Side-chain replacements in a minibinder directed at a PTS EIIB type-2 domain

The target was a PTS EIIB type-2 domain-containing protein from the Terrabacteria group, represented by this sequence, possibly a single domain: MKKPKIQTVCGYGCGSSLMLRMNVETIAKQHNVEIEAFCGDVATCCANDCDVIFISKELAQRIEGRAKVPIVVFNNFMNKQEVEEKTLTYFETLK

The starting design was an 82-residue minibinder: SSLSDKEIVDIQYKHIKLMIEAVFETIEERPSEKSEEFRRELRKLAKELKEAKARPPDEETIEELKRLHRKVGELFKRVMAQ

Co-folded model of the target and the binder:
């Protein structure tokens, strides 16, 4: 399995992107998946090198025409069940 | 198309509120000698959020909400680090 580089983008500040990133890192560790994760900003995220953008639904439209990689859209980036389900679904696409 | 200041503030408010709720849940899942200190800090941030939302939705308010966004994220890190 390729080690994915995951960019998290979910607010007009870095706090929520960090919280999402930490939750994704926890899920990856629990499932023995190696990842690289980092926080991005909605204004610049599409220029950053990554394999996938994890983004809140409120911001997804800002980037959907500009993104050069897949995006995973979260309805509630703080809901642990949604984050786990969508993160694991993404990991399955890597197999 | 660009978002208005009002639209940005509304998104910031929603996101910070979700973050505060998640931090509260995490504090309660991880009881410690610091729990009351964390609750006090979180209540202060929740009050600052309400005050910021009551302001005109302008660039100054957006910058204040970015600061609040960062402060809530930092509190979360401290709760997780204990």

The site centred on the target's glycine-rich loop from Cys10 to Gly13 and the helix that follows it, beginning with Cys14, Gly15 and Ser16 and continuing through Met19 and Met22. The target also presented a helix bearing Glu58, Leu59 and Arg62, and a stretch containing Asn76, Phe77, Met78 and Lys80. The binder met this surface mainly with its first and third helices. All structures and binding effects described here were computed, and only experiments could confirm them. Each trial was built on, and compared with, the best design so far, termed the reference.

The first trial made the replacement K77Y, which according to the model likely had no appreciable effect on binding. In the binder's third helix, Lys77 had lain against target Leu18 and Met22, whereas tyrosine reached only Met22. The Leu18 contact therefore appeared dispensable, and the starting design remained the reference.

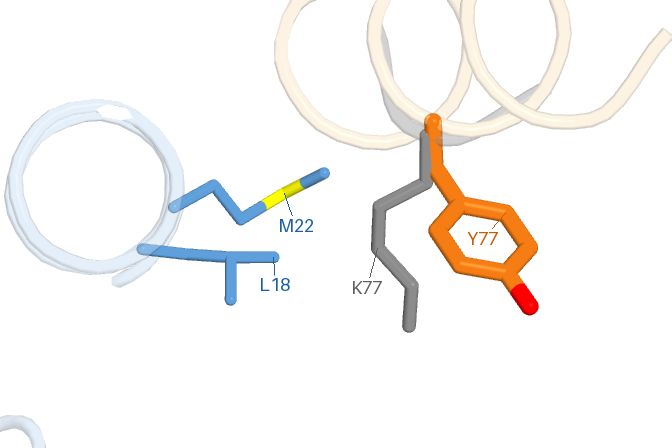
K77Y beside target Leu18 and Met22, with the old side chain in gray, the new one in orange and target residues in blue. Dashes in these pictures mark polar contacts in a single prediction; the text goes by what most predictions agree on, which may be fewer bonds.

Carrying H69M, the design was predicted to be a stronger binder than the reference. His69, also in the third helix, had touched target Gly11, Gly13, Gly15 and Ser16 and hydrogen-bonded to the backbone and side chain of Ser16. Methionine gave up those bonds and the Gly11 contact, while binder Gln12 gained a hydrogen bond to the backbone of target Tyr12. The rigid imidazole ring may have fitted this loop poorly despite its polar contacts. H69M was carried forward.

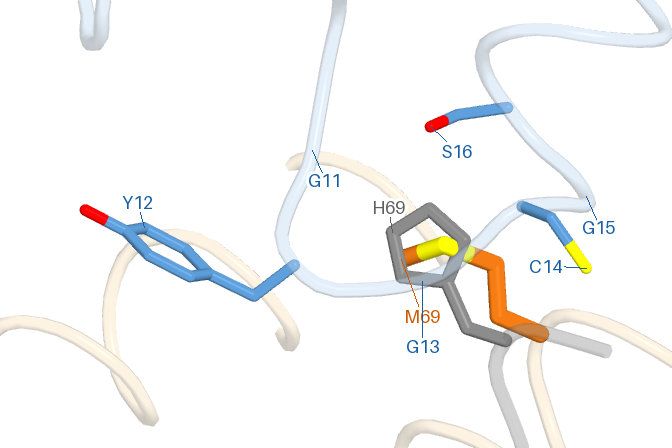
H69M with the target segment from Gly11 to Ser16.

K14I/E29L seemed to diminish predicted affinity greatly. Both replacements removed salt bridges from the binder's first helix, that of Lys14 with target Glu58 and that of Glu29 with target Lys80. The isoleucine only grazed Glu58, and the leucine found no lasting partner. New contacts from binder His15 to target Cys10, Ser56 and Leu59 did not compensate. Lost charge pairing was a plausible cause, although the cost could not be divided between the replacements, and neither was kept.

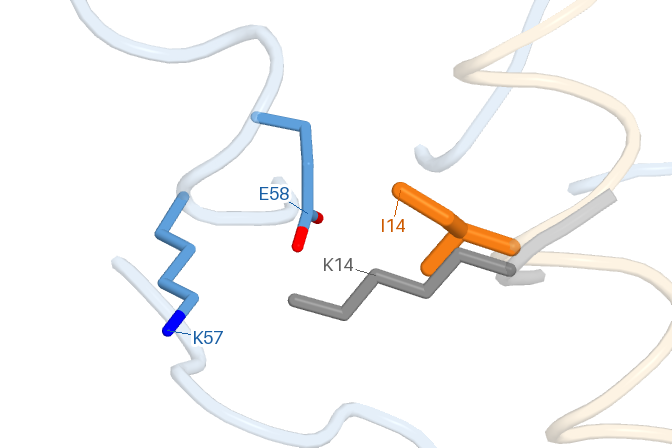
K14I with target Lys57 and Glu58.

When the L3I/F76Y variant was assessed against the reference, its modelled binding was judged better. In the loop near the binder's amino terminus, Ile3 touched target Tyr12 and Arg62 just as leucine had. In the third helix, Tyr76 preserved the ring's packing against target Met19 and Met22 and added a hydrogen bond to target Asn23. The new hydroxyl offered the most visible explanation, but neither replacement was tested alone. Both joined H69M in the reference.

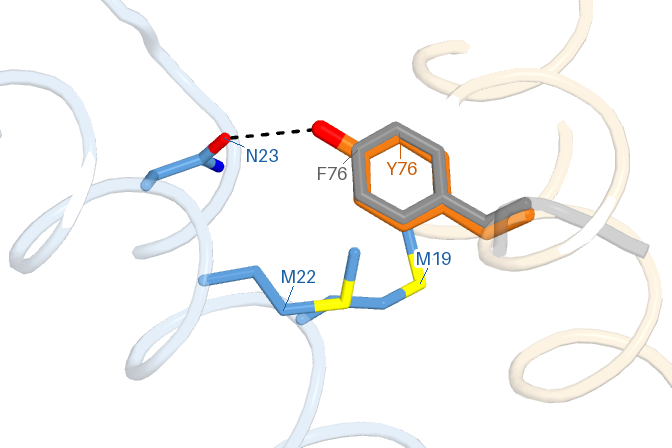
F76Y with target Met19, Met22 and Asn23.

Introducing Q12L brought a large decline in predicted binding. In the binder's first helix, Gln12 had both rested against target Tyr12 and hydrogen-bonded to its backbone. Leucine, having no polar group, kept only the packing. Binder Ile3 also lost touch with Tyr12, although binder His15 gained a bond to the backbone of target Cys10. The result suggested that the glutamine amide mattered, and Gln12 was retained.

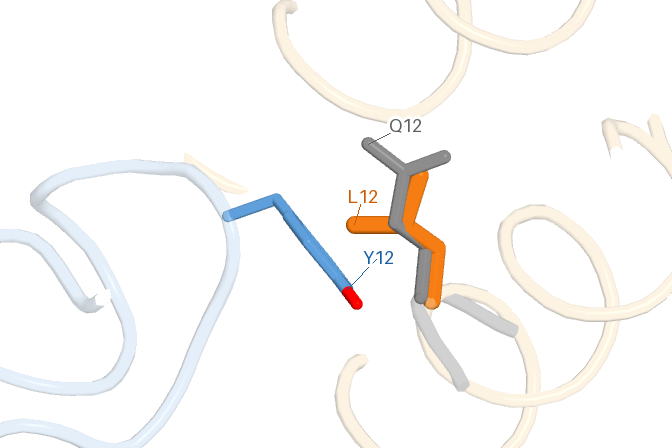
Q12L with target Tyr12.

The model indicated that H15V likely diminished binding. His15, in the binder's first helix, had lain against target Glu58 and Phe77 and hydrogen-bonded to the glutamate. Valine touched target Gly11 and Phe77 but not Glu58, and binder Leu18 and Met19 both lost contact with target Met78. A short nonpolar side chain apparently could not serve the acidic and aromatic neighbours together, so the reference stood.

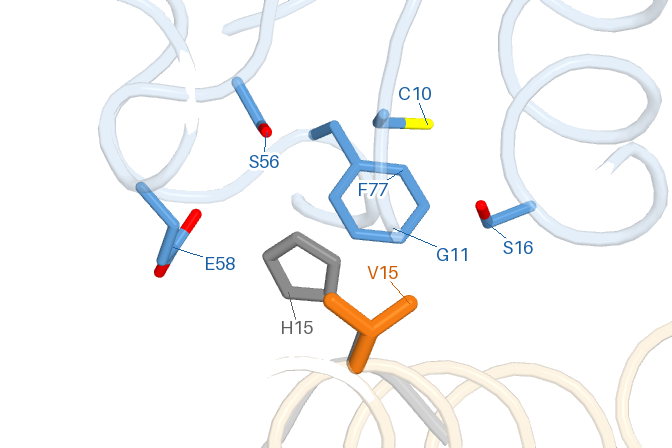
H15V with target residues including Gly11, Glu58 and Phe77.

With Q12V, the design was expected to bind far more weakly than the reference and was set aside. Like leucine, valine touched target Tyr12 without bonding to its backbone, and binder His15 again gained a bond to the backbone of target Cys10. Binder Ile3, Leu18 and Arg70 lost contact with target Tyr12, Met78 and Cys14, respectively. Similar outcomes from hydrophobic residues of different shape strengthened the inference that binder position 12 needed its polar group.

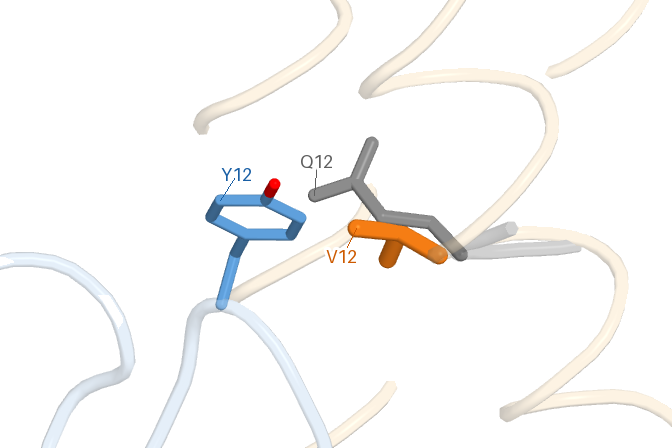
Q12V with target Tyr12.

M80E appeared to lower computed affinity and was not adopted. Binder Met80, near the end of the third helix, had rested on target Met22. Glutamate kept that contact but brought a carboxylate to a nonpolar neighbour, probably an unfavourable setting for a charge. Elsewhere, binder Leu18 parted from target Met78, and the salt bridge between binder Glu29 and target Lys80 disappeared.

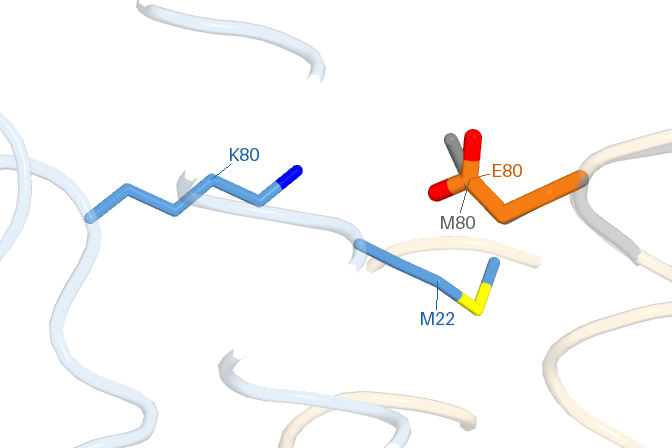
Binder replacement M80E with target Met22 and Lys80.

The T26D variant was compared with the reference, and its predicted binding was judged about equivalent. Thr26, in the binder's first helix, had scarcely reached target Lys80, whereas aspartate formed a salt bridge with it. Binder Arg70 meanwhile lost contact with target Cys14. The new bridge may have added little because that lysine already paired with binder Glu29. Threonine was kept.

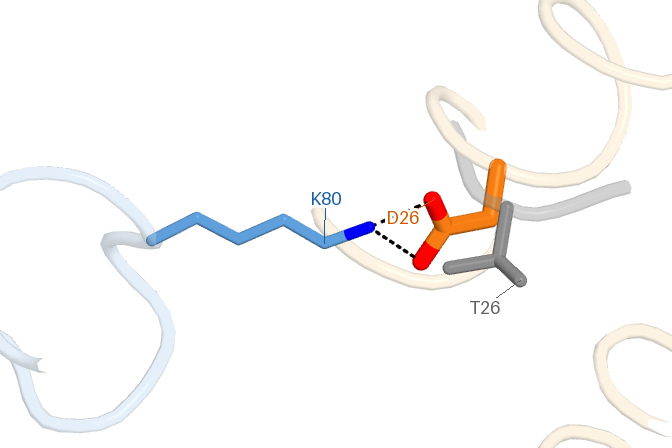
T26D with target Lys80.

Introducing H15Y/M80I produced a steep fall in modelled binding. Binder Tyr15 kept histidine's contacts with target Glu58 and Phe77, including a hydrogen bond to Glu58, and also touched target Gly11 and Ser56. Binder Ile80 still met target Met22. However, binder Leu18 lost target Asn76 and Met78, and binder Arg70 lost target Cys14. The larger ring might have disturbed neighbouring packing, but the isoleucine could also have contributed. The pair was discarded.

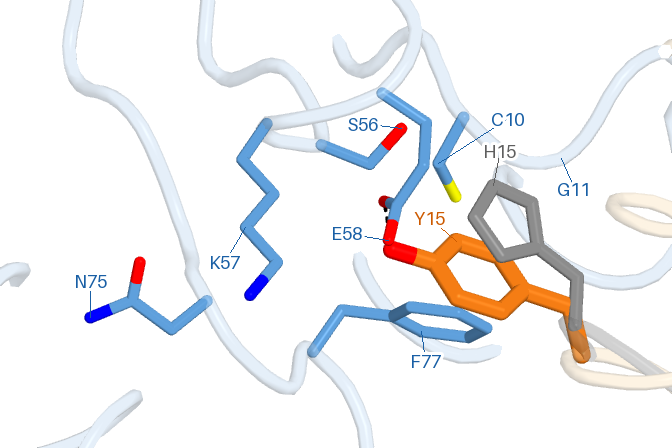
H15Y with target residues including Gly11, Ser56, Glu58 and Phe77.

By the model's estimate, H15Q likely weakened binding a great deal. Glutamine stayed against target Phe77 and hydrogen-bonded to target Ser56 and the Gly11 backbone, but abandoned histidine's interaction with Glu58. Binder Leu18 and Met19 also lost target Met78, and binder Arg70 lost target Cys14. The new hydrogen bonds seemed a poor exchange for the arrangement around histidine, which stayed in the reference.

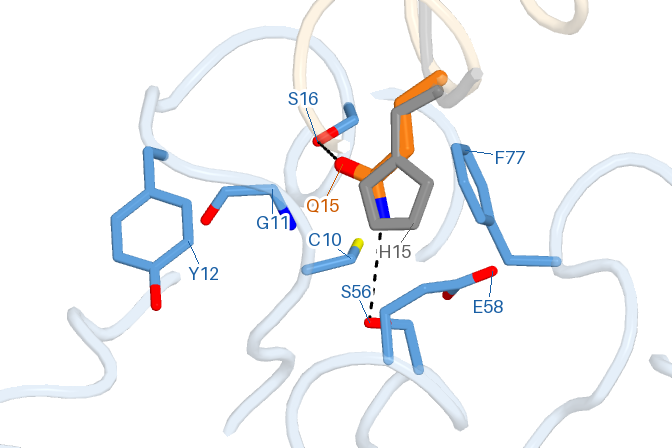
H15Q with target residues including Gly11, Ser56, Glu58 and Phe77.

Carrying H15R, the design was predicted to be a much weaker binder than the reference. Arginine replaced histidine's hydrogen bond to target Glu58 with a salt bridge, bonded to target Ser56 and the Cys10 backbone, and touched Ser16 and Phe77. These contacts did not themselves explain the decline. Accommodating the long side chain may have unsettled the adjacent interface, since binder Ile11 lost target Glu58 and Leu59 and binder Ile3 lost target Arg62. Histidine was again retained.

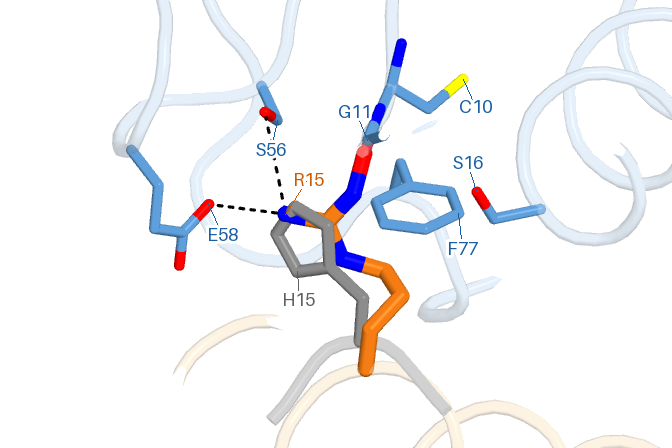
H15R with target residues including Cys10, Ser16, Ser56, Glu58 and Phe77.

L18N/V23A, both in the binder's first helix, seemed to reduce predicted affinity. Binder Leu18 had spanned target Asn76 and Met78, whereas asparagine met only Asn76. Alanine gave up the marginal contact of binder Val23 with target Met19. Other contacts shifted around target Cys14, Gly15 and Ser16. Reduced nonpolar coverage was a reasonable explanation, though the trial did not separate the replacements, and neither was carried forward.

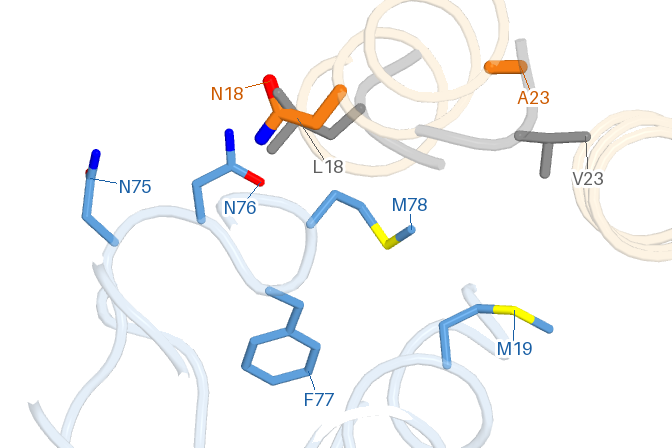
L18N/V23A with target residues including Met19, Asn76 and Met78.

The M19E variant was evaluated next, and its computed binding was judged worse than that of the reference. From the first helix, binder Met19 had reached across target Gly15, Ser16, Met19 and Met78. Glutamate hydrogen-bonded to target Ser17 but lay among target Met19, Phe77 and Met78, where shielding its charge from water was probably costly. Binder Gln12 and Lys66 also lost their hold on target Tyr12. The methionine was kept.

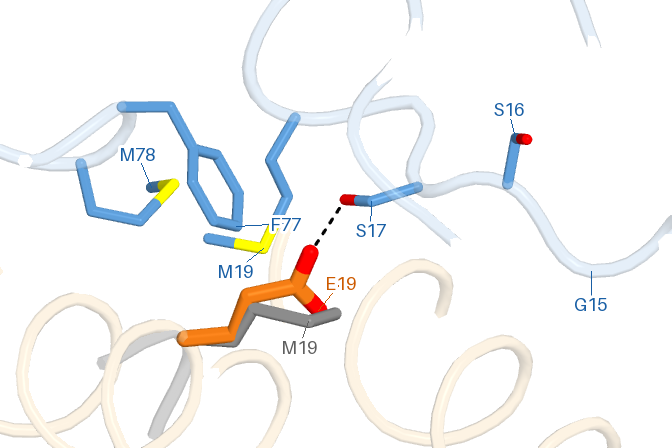
Binder replacement M19E with target residues including Ser17, Met19, Phe77 and Met78.

Introducing I3W led to a decline in predicted binding. Tryptophan kept the contacts of binder Ile3 with target Tyr12 and Arg62 and extended to target Val42 and Leu59. At the same time, binder Ile11 lost target Tyr12 and binder Arg70 lost target Cys14. The bulky ring may have gained its wider reach at the expense of packing elsewhere, and the reference was unchanged.

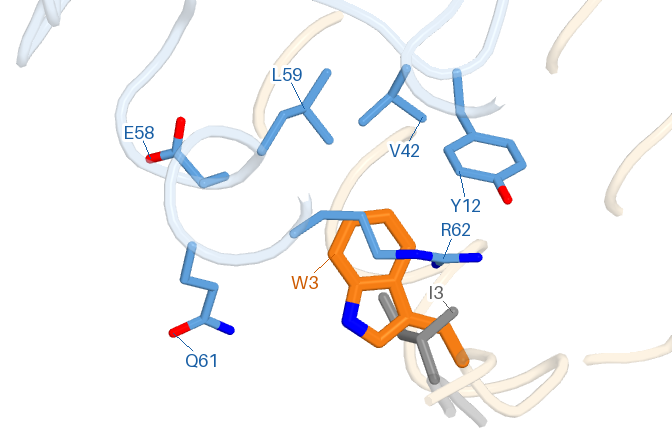
I3W with target residues including Tyr12, Val42, Leu59 and Arg62.

According to the model, L18Q likely diminished binding. Glutamine touched target Asn76 and Met78 just as binder Leu18 had, and the only contact lost was between binder Arg70 and target Cys14. The local contacts thus explained little. A preference for a nonpolar side chain beside Met78 would fit both this trial and the earlier one containing L18N. Leucine remained in place.

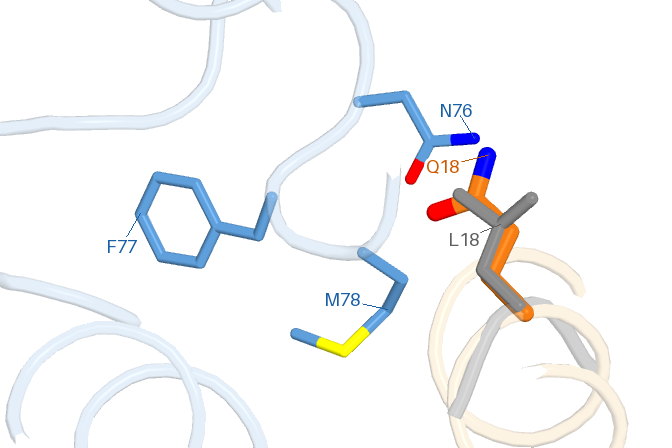
L18Q with target Asn76, Phe77 and Met78.

With M19L, the design was expected to be a far weaker binder than the reference. Leucine still touched target Met19 and Met78 but no longer reached Gly15 and Ser16. Among several other shifts, binder Gln12 lost its bond to the backbone of target Tyr12, and binder Ile11 lost contact with that tyrosine. Glutamate had forfeited the same Gly15 and Ser16 contacts and the same bond, suggesting that methionine's long, unbranched shape mattered as well as its hydrophobicity. The replacement was rejected.

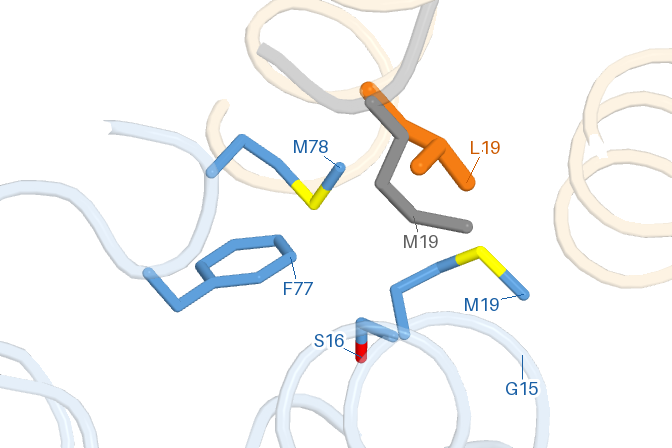
Binder replacement M19L with target Gly15, Ser16, Met19, Phe77 and Met78.

M69N seemed to enhance predicted affinity greatly. Asparagine preserved the packing of binder Met69 against target Gly13 and Gly15 and added hydrogen bonds to the backbone of Gly15 and Ser16 and to the Ser16 side chain. Binder Ile3 and Lys66 lost contact with target Tyr12. The first turn of a helix exposes backbone NH groups, which a compact amide is well suited to engage. Histidine had also bonded to Ser16 yet fared worse than methionine, so the benefit probably came from combining hydrogen bonds with a better steric fit. M69N was adopted.

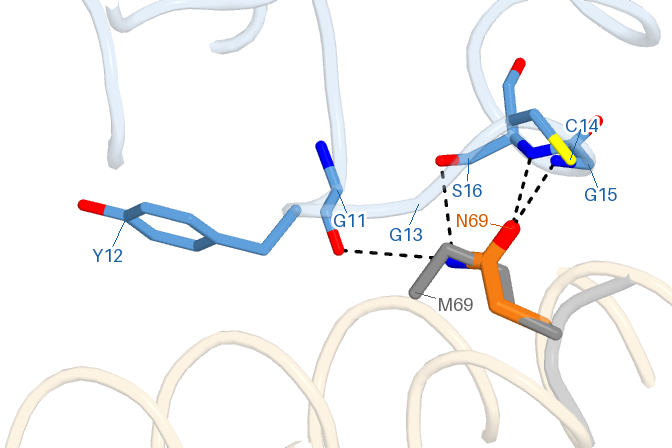
M69N with the target segment from Gly11 to Ser16.

The best design overall thus differed from the start by L3I/H69N/F76Y. It was predicted to bind far better than the starting design, and its interface was modelled with confidence.

Its sequence was: SSISDKEIVDIQYKHIKLMIEAVFETIEERPSEKSEEFRRELRKLAKELKEAKARPPDEETIEELKRLNRKVGELYKRVMAQ

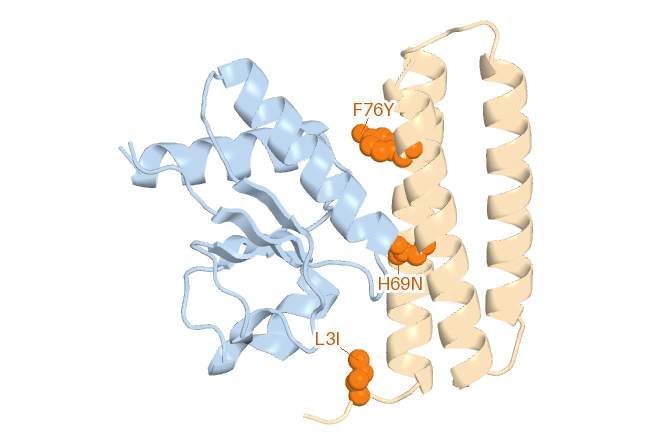
The final complex, with the target in pale blue, the binder in pale orange and the side chains that differ from the start as orange spheres.

Taken together, the predictions favoured a binder with closely fitting polar groups around the target's glycine-rich loop and nonpolar side chains against its methionines. In the binder's third helix, this meant a small amide, Asn69, at target Gly15 and Ser16, and methionine over glutamate at position 80, beside target Met22. Binder Tyr76, which combined aromatic packing with a bond to target Asn23, was favoured jointly with Ile3. In the first helix, the preferred residues were Gln12 beside target Tyr12, His15 against target Glu58 and Phe77, a nonpolar Leu18 beside target Met78, and a flexible Met19 reaching target Gly15 and Ser16. Binder Lys14 and Glu29, tested only together, were best left paired with target Glu58 and Lys80.

The predictions argued against leucine or valine at binder position 12, polar amides at 18, a negative charge at 19 or 80, a branched side chain at 19 and tryptophan at 3, and no variant lacking His15 matched its reference. Binder positions 26 and 77 tolerated the replacements tried without benefiting from them. Extra contacts alone were a poor guide to predicted binding, which appeared to depend more on whether a side chain suited the size and polarity of its part of the site.